# Designing a minibinder against a Chitinimonas DUF6488 protein

The target was a DUF6488 family protein from Chitinimonas, possibly a single domain of it.

Target sequence: MKLWKQTLIGTLFALSTLAAHAHGNHGDEEPISKDGATARGNKVIEMLVDSKKLQLSWKMTSAKEISSRDTPNGPVWVVSYQNPAESDTAKRTLYIFLDDVGNYLGANHTGTL

Starting binder: MSEEERINQAIIRLLTQLHKIKRIARRIKRRARAEGDEEIARIAQYLMSILEAMIEALEEKMI

Computed backbone of the complex, before any changes:
Amino acid sequence: MKLWKQTLIGTLFALSTLAAHAHGNHGDEEPISKDGATARGNKVIEMLVDSKKLQLSWKMTSAKEISSRDTPNGPVWVVSYQNPAESDTAKRTLYIFLDDVGNYLGANHTGTL
Amino acid sequence: MSEEERINQAIIRLLTQLHKIKRIARRIKRRARAEGDEEIARIAQYLMSILEAMIEALEEKMI
């Protein structure tokens, strides 16, 4: 059982590189729009505040800039927020990264991938 | 680039790959069920559960 599961996991990993060139046409696999990325970014802000990773004032911010960047692993939505209430200027801008279907990939204050 | 920035970028890349593998596992599960192979469908579901736990753990390390 465990050996078979490890073989399946290895096979699925190898297939992930091929799937980067394939098109999925089923609901939860469709790319989101720019508006969809904005809405998803707002939900990520709420999650980060609720989990105490961001101070409450971030809930009052709205998306400042939304763009899509091409990466070797596919397009990534980058949604930026600015919060003047942050005293540390290095932390006043937050970049949220989403994959093409809106899954949260992480955030940082530099916008670098 | 600082060490912290390198780690952050590596986690973003890893999360990207985990979501891709989860998507593939979901497609395998659906195909296996359509073909009546419940054993493969169960294995694919188990893999999705492991990937979800890994994603949650990595998200906790972000920001």

Every structure and binding outcome described here came from computation, and none from experiment.

## Along the binder's first helix

The first variant, p.Glu5Ile + p.Leu15Phe + p.Lys20Gln + p.Ile24Val, was predicted to bind far worse than the starting design. Binder Phe15 and Gln20 kept their predecessors' contacts, but the smaller Val24 no longer reached target Leu15 and Ser16. Binder Asn8 also lost its hydrogen bonds to target Ala107 and Asn108, as did binder Gln9 to target Thr112. That loosening may explain the drop, though no single mutation could be blamed.

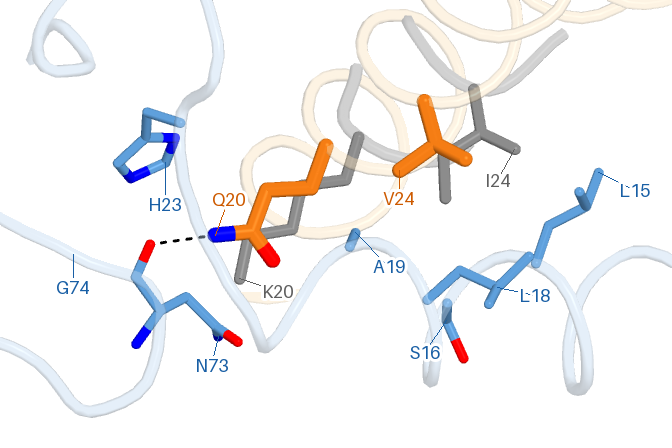
p.Ile24Val and p.Lys20Gln with target Leu15, Ser16, Ala19 and Asn73; old side chains are gray, new ones orange and target residues blue. The close-ups each come from a single predicted structure, whose polar contacts are dashed; the description keeps to bonds found in a majority of the models.

With p.Glu5Phe + p.Arg27Phe, predicted binding was greatly reduced. Binder Phe5 lay against target Thr112, while Phe27 met target His26 in place of arginine's salt bridge to target Glu29, which an uncharged ring cannot form. The hydrogen bonds of binder Asn8 disappeared again.

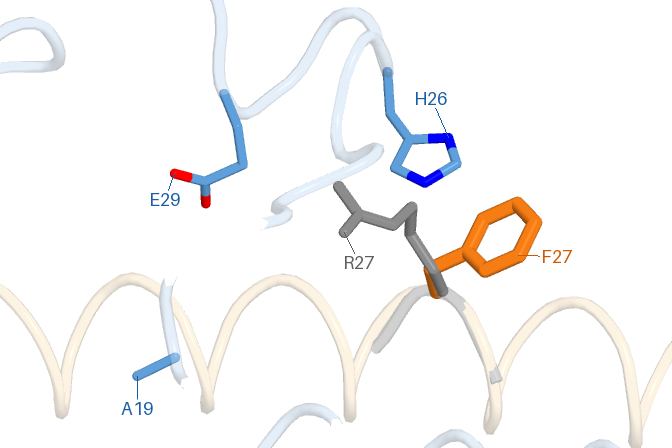
p.Arg27Phe with target Ala19, His26 and Glu29.

The variant p.Ile12Trp + p.Ile21Ser + p.Ala44Trp + p.Glu59Val was also predicted to bind much worse, and could not be placed reliably on the target. Binder Ile12 had nestled among target Phe97, Leu105 and Leu113, where tryptophan may be too bulky. Binder Ala44 had no lasting target contact, so enlarging it might instead have disturbed the binder's own fold.

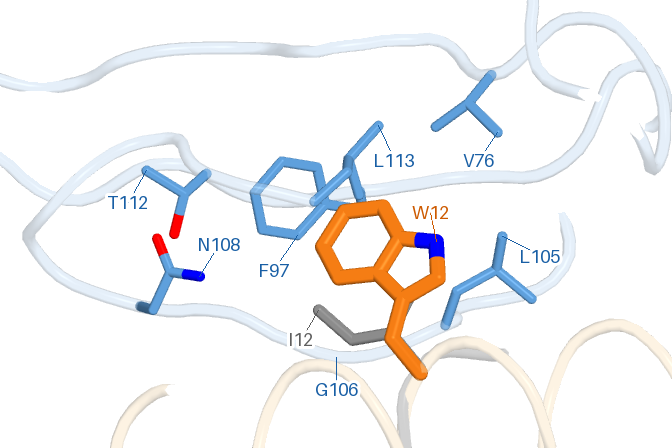
p.Ile12Trp, laid onto the earlier design's pose, with target Phe97, Leu105 and Leu113.

Predicted binding was improved by p.Gln9Ile + p.Arg30Lys, which became the best design so far. Binder Gln9 had hydrogen-bonded to target Thr112 and touched Leu113; Ile9 made nonpolar contact with both. Binder Lys30 did not retain arginine's salt bridge to target Asp28 in this model. Better hydrophobic packing at position 9 was thus the likelier source of the gain, although the mutations were not tested apart.

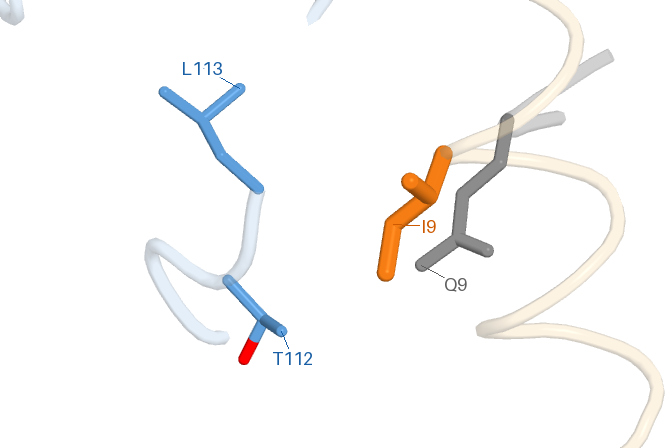
p.Gln9Ile with target Thr112 and Leu113.

On that new background, p.Glu5His + p.Ile12Tyr + p.Glu60Pro + p.Met62Leu sharply reduced predicted binding. Binder Tyr12 lacked isoleucine's contact with target Phe97. Binder positions 60 and 62 both lost backbone hydrogen bonds to target Lys53, perhaps because proline restricts the shape of the chain. The binder shifted, giving up the Asn8 hydrogen bonds and the contact of Ile9 with target Thr112.

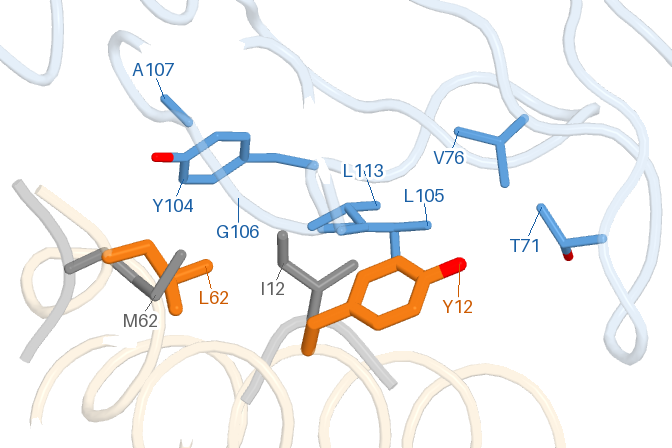
p.Ile12Tyr and p.Met62Leu with target Leu105, Gly106 and Leu113.

## The target's Asn73 loop and Thr112 edge

The single mutation p.Thr16His was predicted to bind better and was carried forward. Binder Thr16 had only grazed target Asn73 and Leu105. Histidine hydrogen-bonded to the Asn73 backbone and rested against Asn73, Gly74 and Leu105, while binder Arg13 and Gln17 gained contacts with Asn73. Histidine offers both a flat surface and polar nitrogens, which probably suited a site between exposed backbone and a leucine.

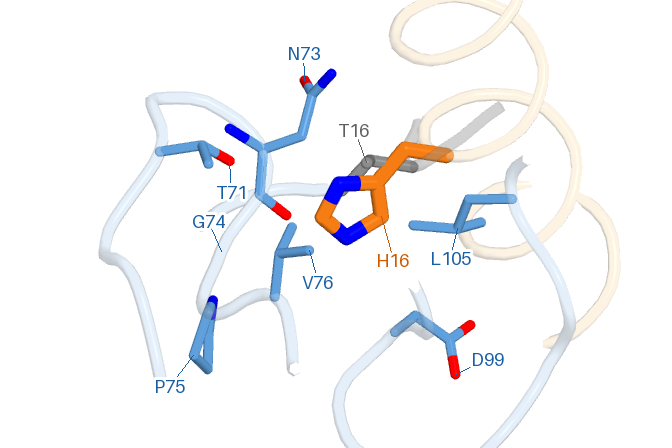
p.Thr16His with target Asn73, Gly74 and Leu105.

For p.Ile12Asn + p.Arg13Lys + p.His16Ser + p.Ile24Leu, predicted binding was greatly reduced. The polar binder Asn12 merely skimmed the hydrophobic patch that isoleucine had occupied. Binder Lys13 lacked arginine's hydrogen bonds to target Asn73 and Leu113, Ser16 retained only target Leu105, and Leu24 made no lasting contact. The binder moved, and its Asn8 hydrogen bonds broke.

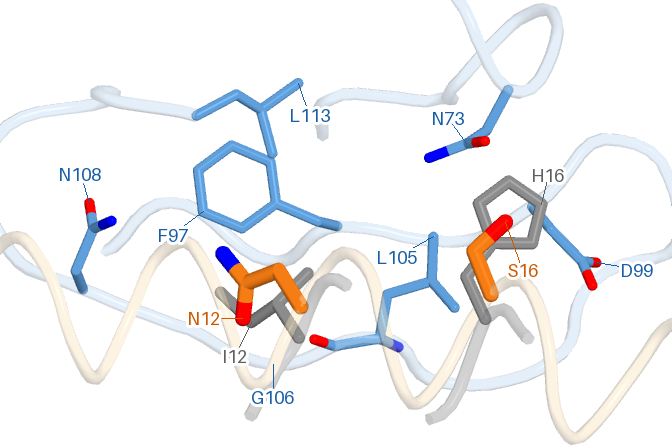
p.His16Ser and p.Ile12Asn with target Asn73, Phe97, Leu105 and Leu113.

Predicted binding was essentially unchanged by p.Glu5Arg, which was not kept. Binder Glu5 had only brushed target Thr110, whereas arginine hydrogen-bonded to target Thr112, with a shift in pose. An exposed hydrogen bond competes with water, which may be why it added so little.

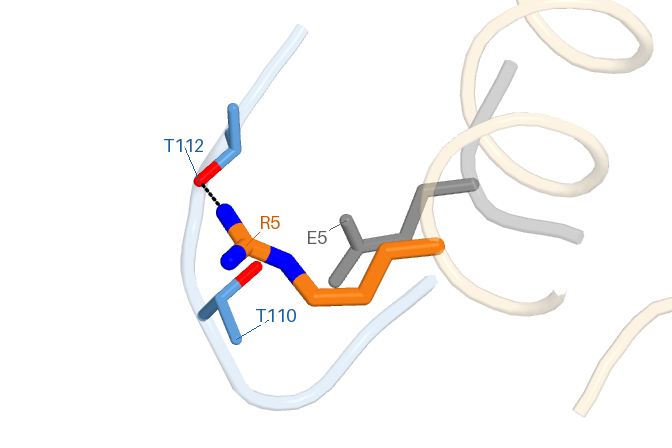
p.Glu5Arg with target Thr110 and Thr112.

## The target's Tyr104 strand and its surroundings

The variant p.Leu15Ile + p.His19Phe + p.Glu59Tyr + p.Ile63Leu was predicted to bind better and became the best design so far. Binder Ile15 stayed on target Leu105, and Phe19 added Leu105 to histidine's contact with target Asn103. Binder Tyr59 still leaned on target Tyr104, but hydrogen-bonded to its backbone instead of to target Lys53. At the binder's tail, position 63 moved from target Ala107 and Asn108 into a cluster formed by target Leu48, Leu54 and Leu94. Burying more nonpolar surface plausibly helped, but the credit belonged to the group.

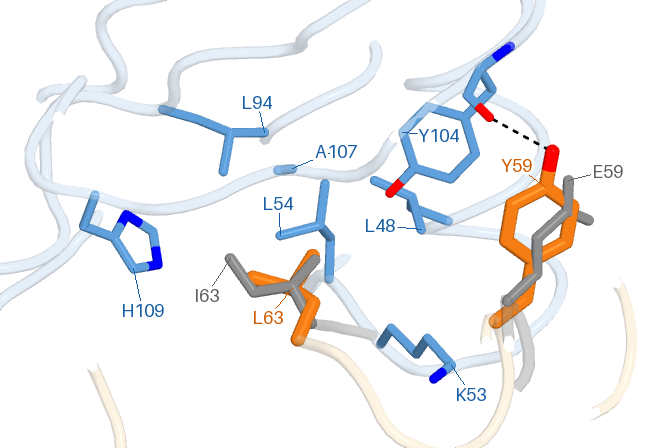
p.Ile63Leu and p.Glu59Tyr with target Leu48, Leu54, Leu94 and Tyr104.

With p.Ile24Arg, predicted binding stayed about the same, and isoleucine was retained. Binder position 24 exchanged a contact with target Leu15 for one with target Ala19. Tolerance of so different a side chain suggested that this site contributed little.

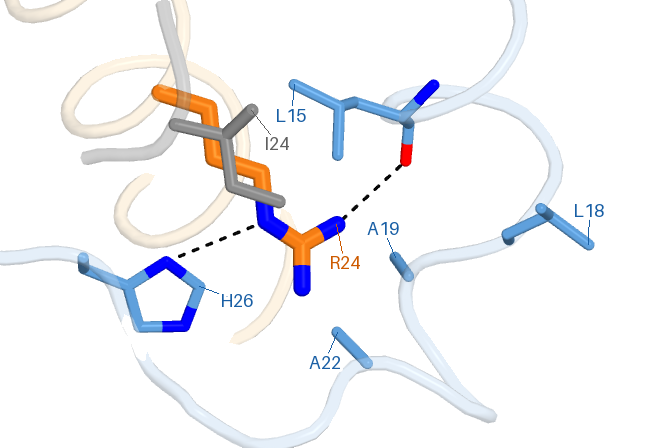
p.Ile24Arg with target Leu15 and Ala19.

The pair p.Ile12Lys + p.Phe19Leu was predicted to bind far worse, with no dependable placement of the binder. Binder Ile12 had contacted target Phe97, Leu105, Gly106 and Leu113, and burying a charge there would probably be costly. Replacing binder Phe19 also removed the ring covering target Asn103 and Leu105, so either mutation could have mattered.

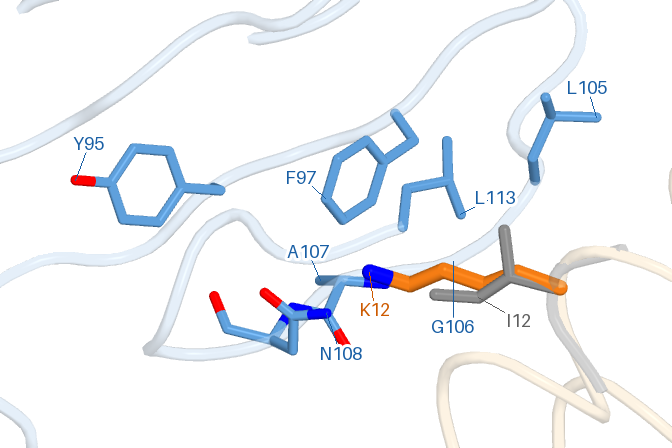
p.Ile12Lys, laid onto the earlier design's pose, with target Phe97, Leu105, Gly106 and Leu113.

On its own, p.Arg23Leu greatly reduced predicted binding and left the pose uncertain. Binder Arg23 had formed salt bridges with target Asp99 and Asp100. Leucine is shorter and cannot pair with a carboxylate, so this acidic loop appeared to need a positively charged partner.

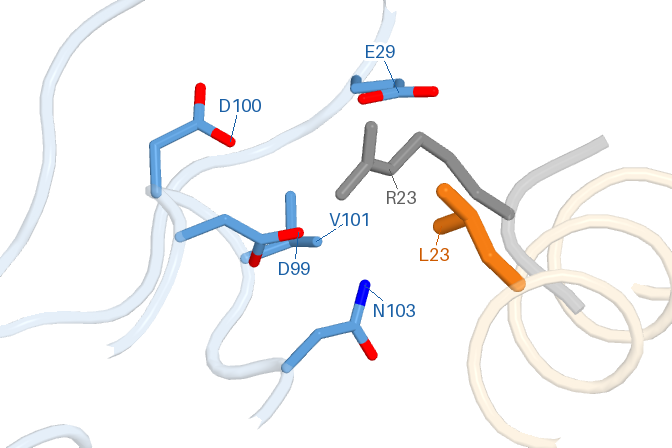
p.Arg23Leu with target Asp99 and Asp100.

Predicted binding was about level after p.Lys20Ile, so lysine stayed. Both binder side chains rested against target Asn73. Lysine was probably contributing its hydrocarbon stem, which isoleucine could replace, more than its charge.

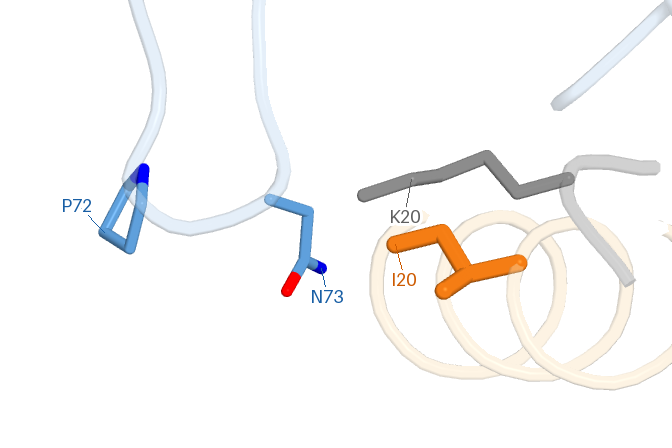
p.Lys20Ile with target Pro72 and Asn73.

## Across the interface

The variant p.Asn8Gln + p.His16Ala + p.Tyr59Glu + p.Met62Gln was predicted to bind worse. Binder Gln8, only a methylene longer than asparagine, failed to reproduce the hydrogen bonds to target Ala107 and Asn108. Binder Ala16 lost the hydrogen bond to target Asn73 and the contact with Gly74, while Glu59 abandoned target Tyr104 for Lys53. Binder Gln62 gained a hydrogen bond to the target Leu105 backbone, apparently too little to compensate.

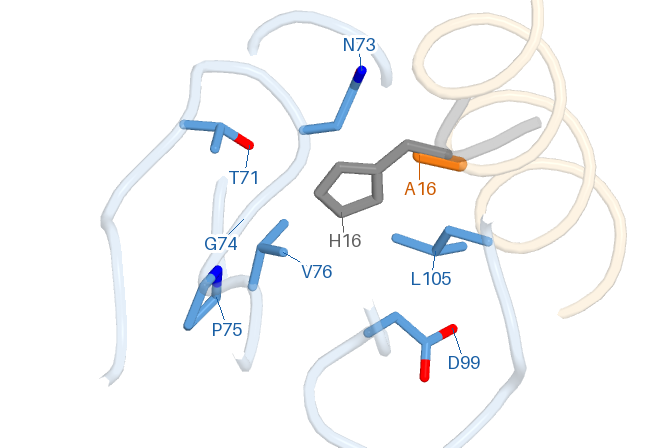
p.His16Ala with target Asn73, Gly74 and Leu105.

With p.Glu5Gln + p.Ile9Val, predicted binding fell steeply, and no trustworthy pose emerged. Binder Glu5 had hardly engaged the target, and valine might have shortened the reach of binder position 9 toward target Thr112 and Leu113. The contacts did not explain so large an effect from such conservative mutations.

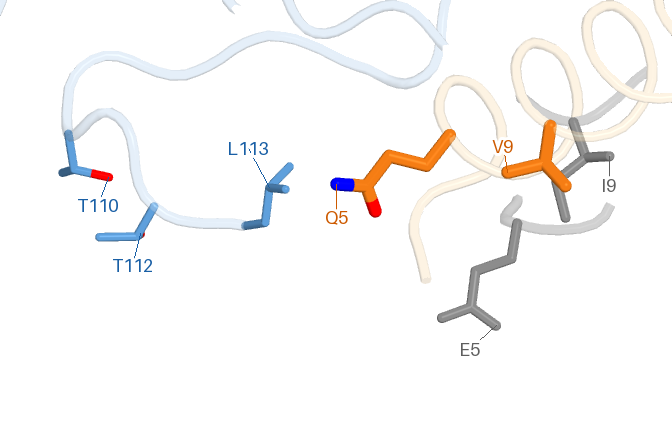
p.Ile9Val and p.Glu5Gln with target Thr110, Thr112 and Leu113.

Predicted binding was reduced by p.Ile12Met + p.Phe19His + p.Arg27Asn + p.Glu60Tyr. Binder Met12 kept most of isoleucine's partners, but both it and His19 lost target Leu105, a plausible cause of the decline. Binder position 27 remained marginal, and Tyr60 gained a backbone hydrogen bond to target Lys53. Elsewhere, binder Arg13 let go of target Leu113, and binder Leu63 of target Leu94.

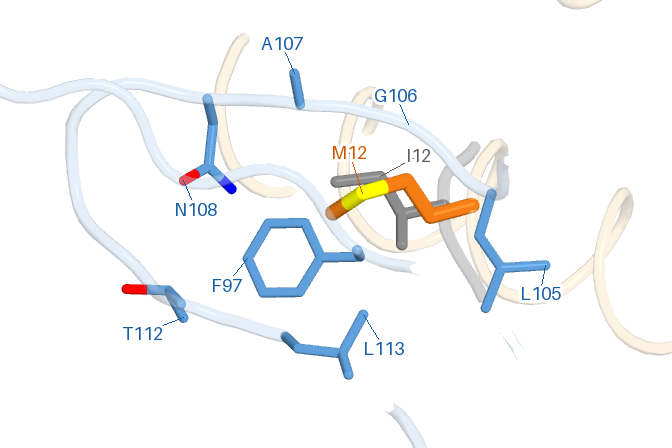
p.Ile12Met with target Phe97, Leu105, Gly106 and Leu113.

## What the target wants from a binder

The best design overall carried p.Gln9Ile + p.Leu15Ile + p.Thr16His + p.His19Phe + p.Arg30Lys + p.Glu59Tyr + p.Ile63Leu. It was predicted to bind far better than the starting design, with a confidently modelled interface in which binder Lys30 did pair with target Asp28.

Final binder: MSEEERINIAIIRLIHQLFKIKRIARRIKKRARAEGDEEIARIAQYLMSILEAMIEALYEKML

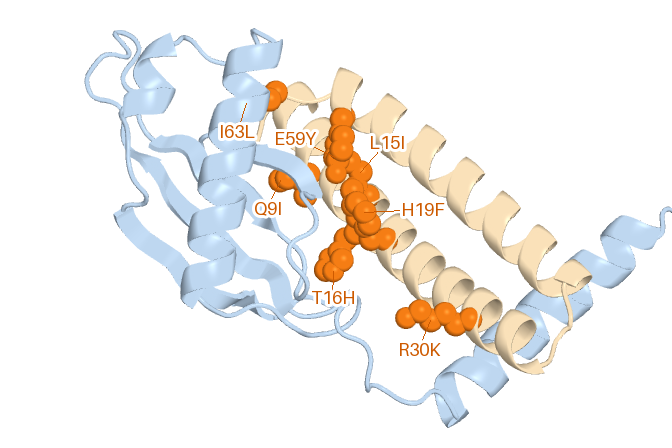
The whole final complex, with the target pale blue, the binder pale orange and side chains that differ from the start as orange spheres.

The predictions favored nonpolar coverage of target Phe97, Leu105 and Leu113 by binder Ile9, Ile12, Ile15 and Phe19. They also favored binder Tyr59 against target Tyr104 and binder Leu63 in the target's leucine cluster, although all of these were tested only in combinations.

The clearest evidence, from single mutations, favored histidine at binder position 16 for the target's Asn73 loop and arginine at 23 for its Asp99 and Asp100. Binder positions 5, 20 and 24 each tolerated a very different side chain.

The predictions argued against removing the charge at binder position 23 and, less directly, against putting bulky, polar or charged residues at 12: every variant that replaced Ile12 fared worse. They also favored preserving the hydrogen bonds from binder Asn8 to target Ala107 and Asn108, whose loss repeatedly accompanied weaker predicted binding.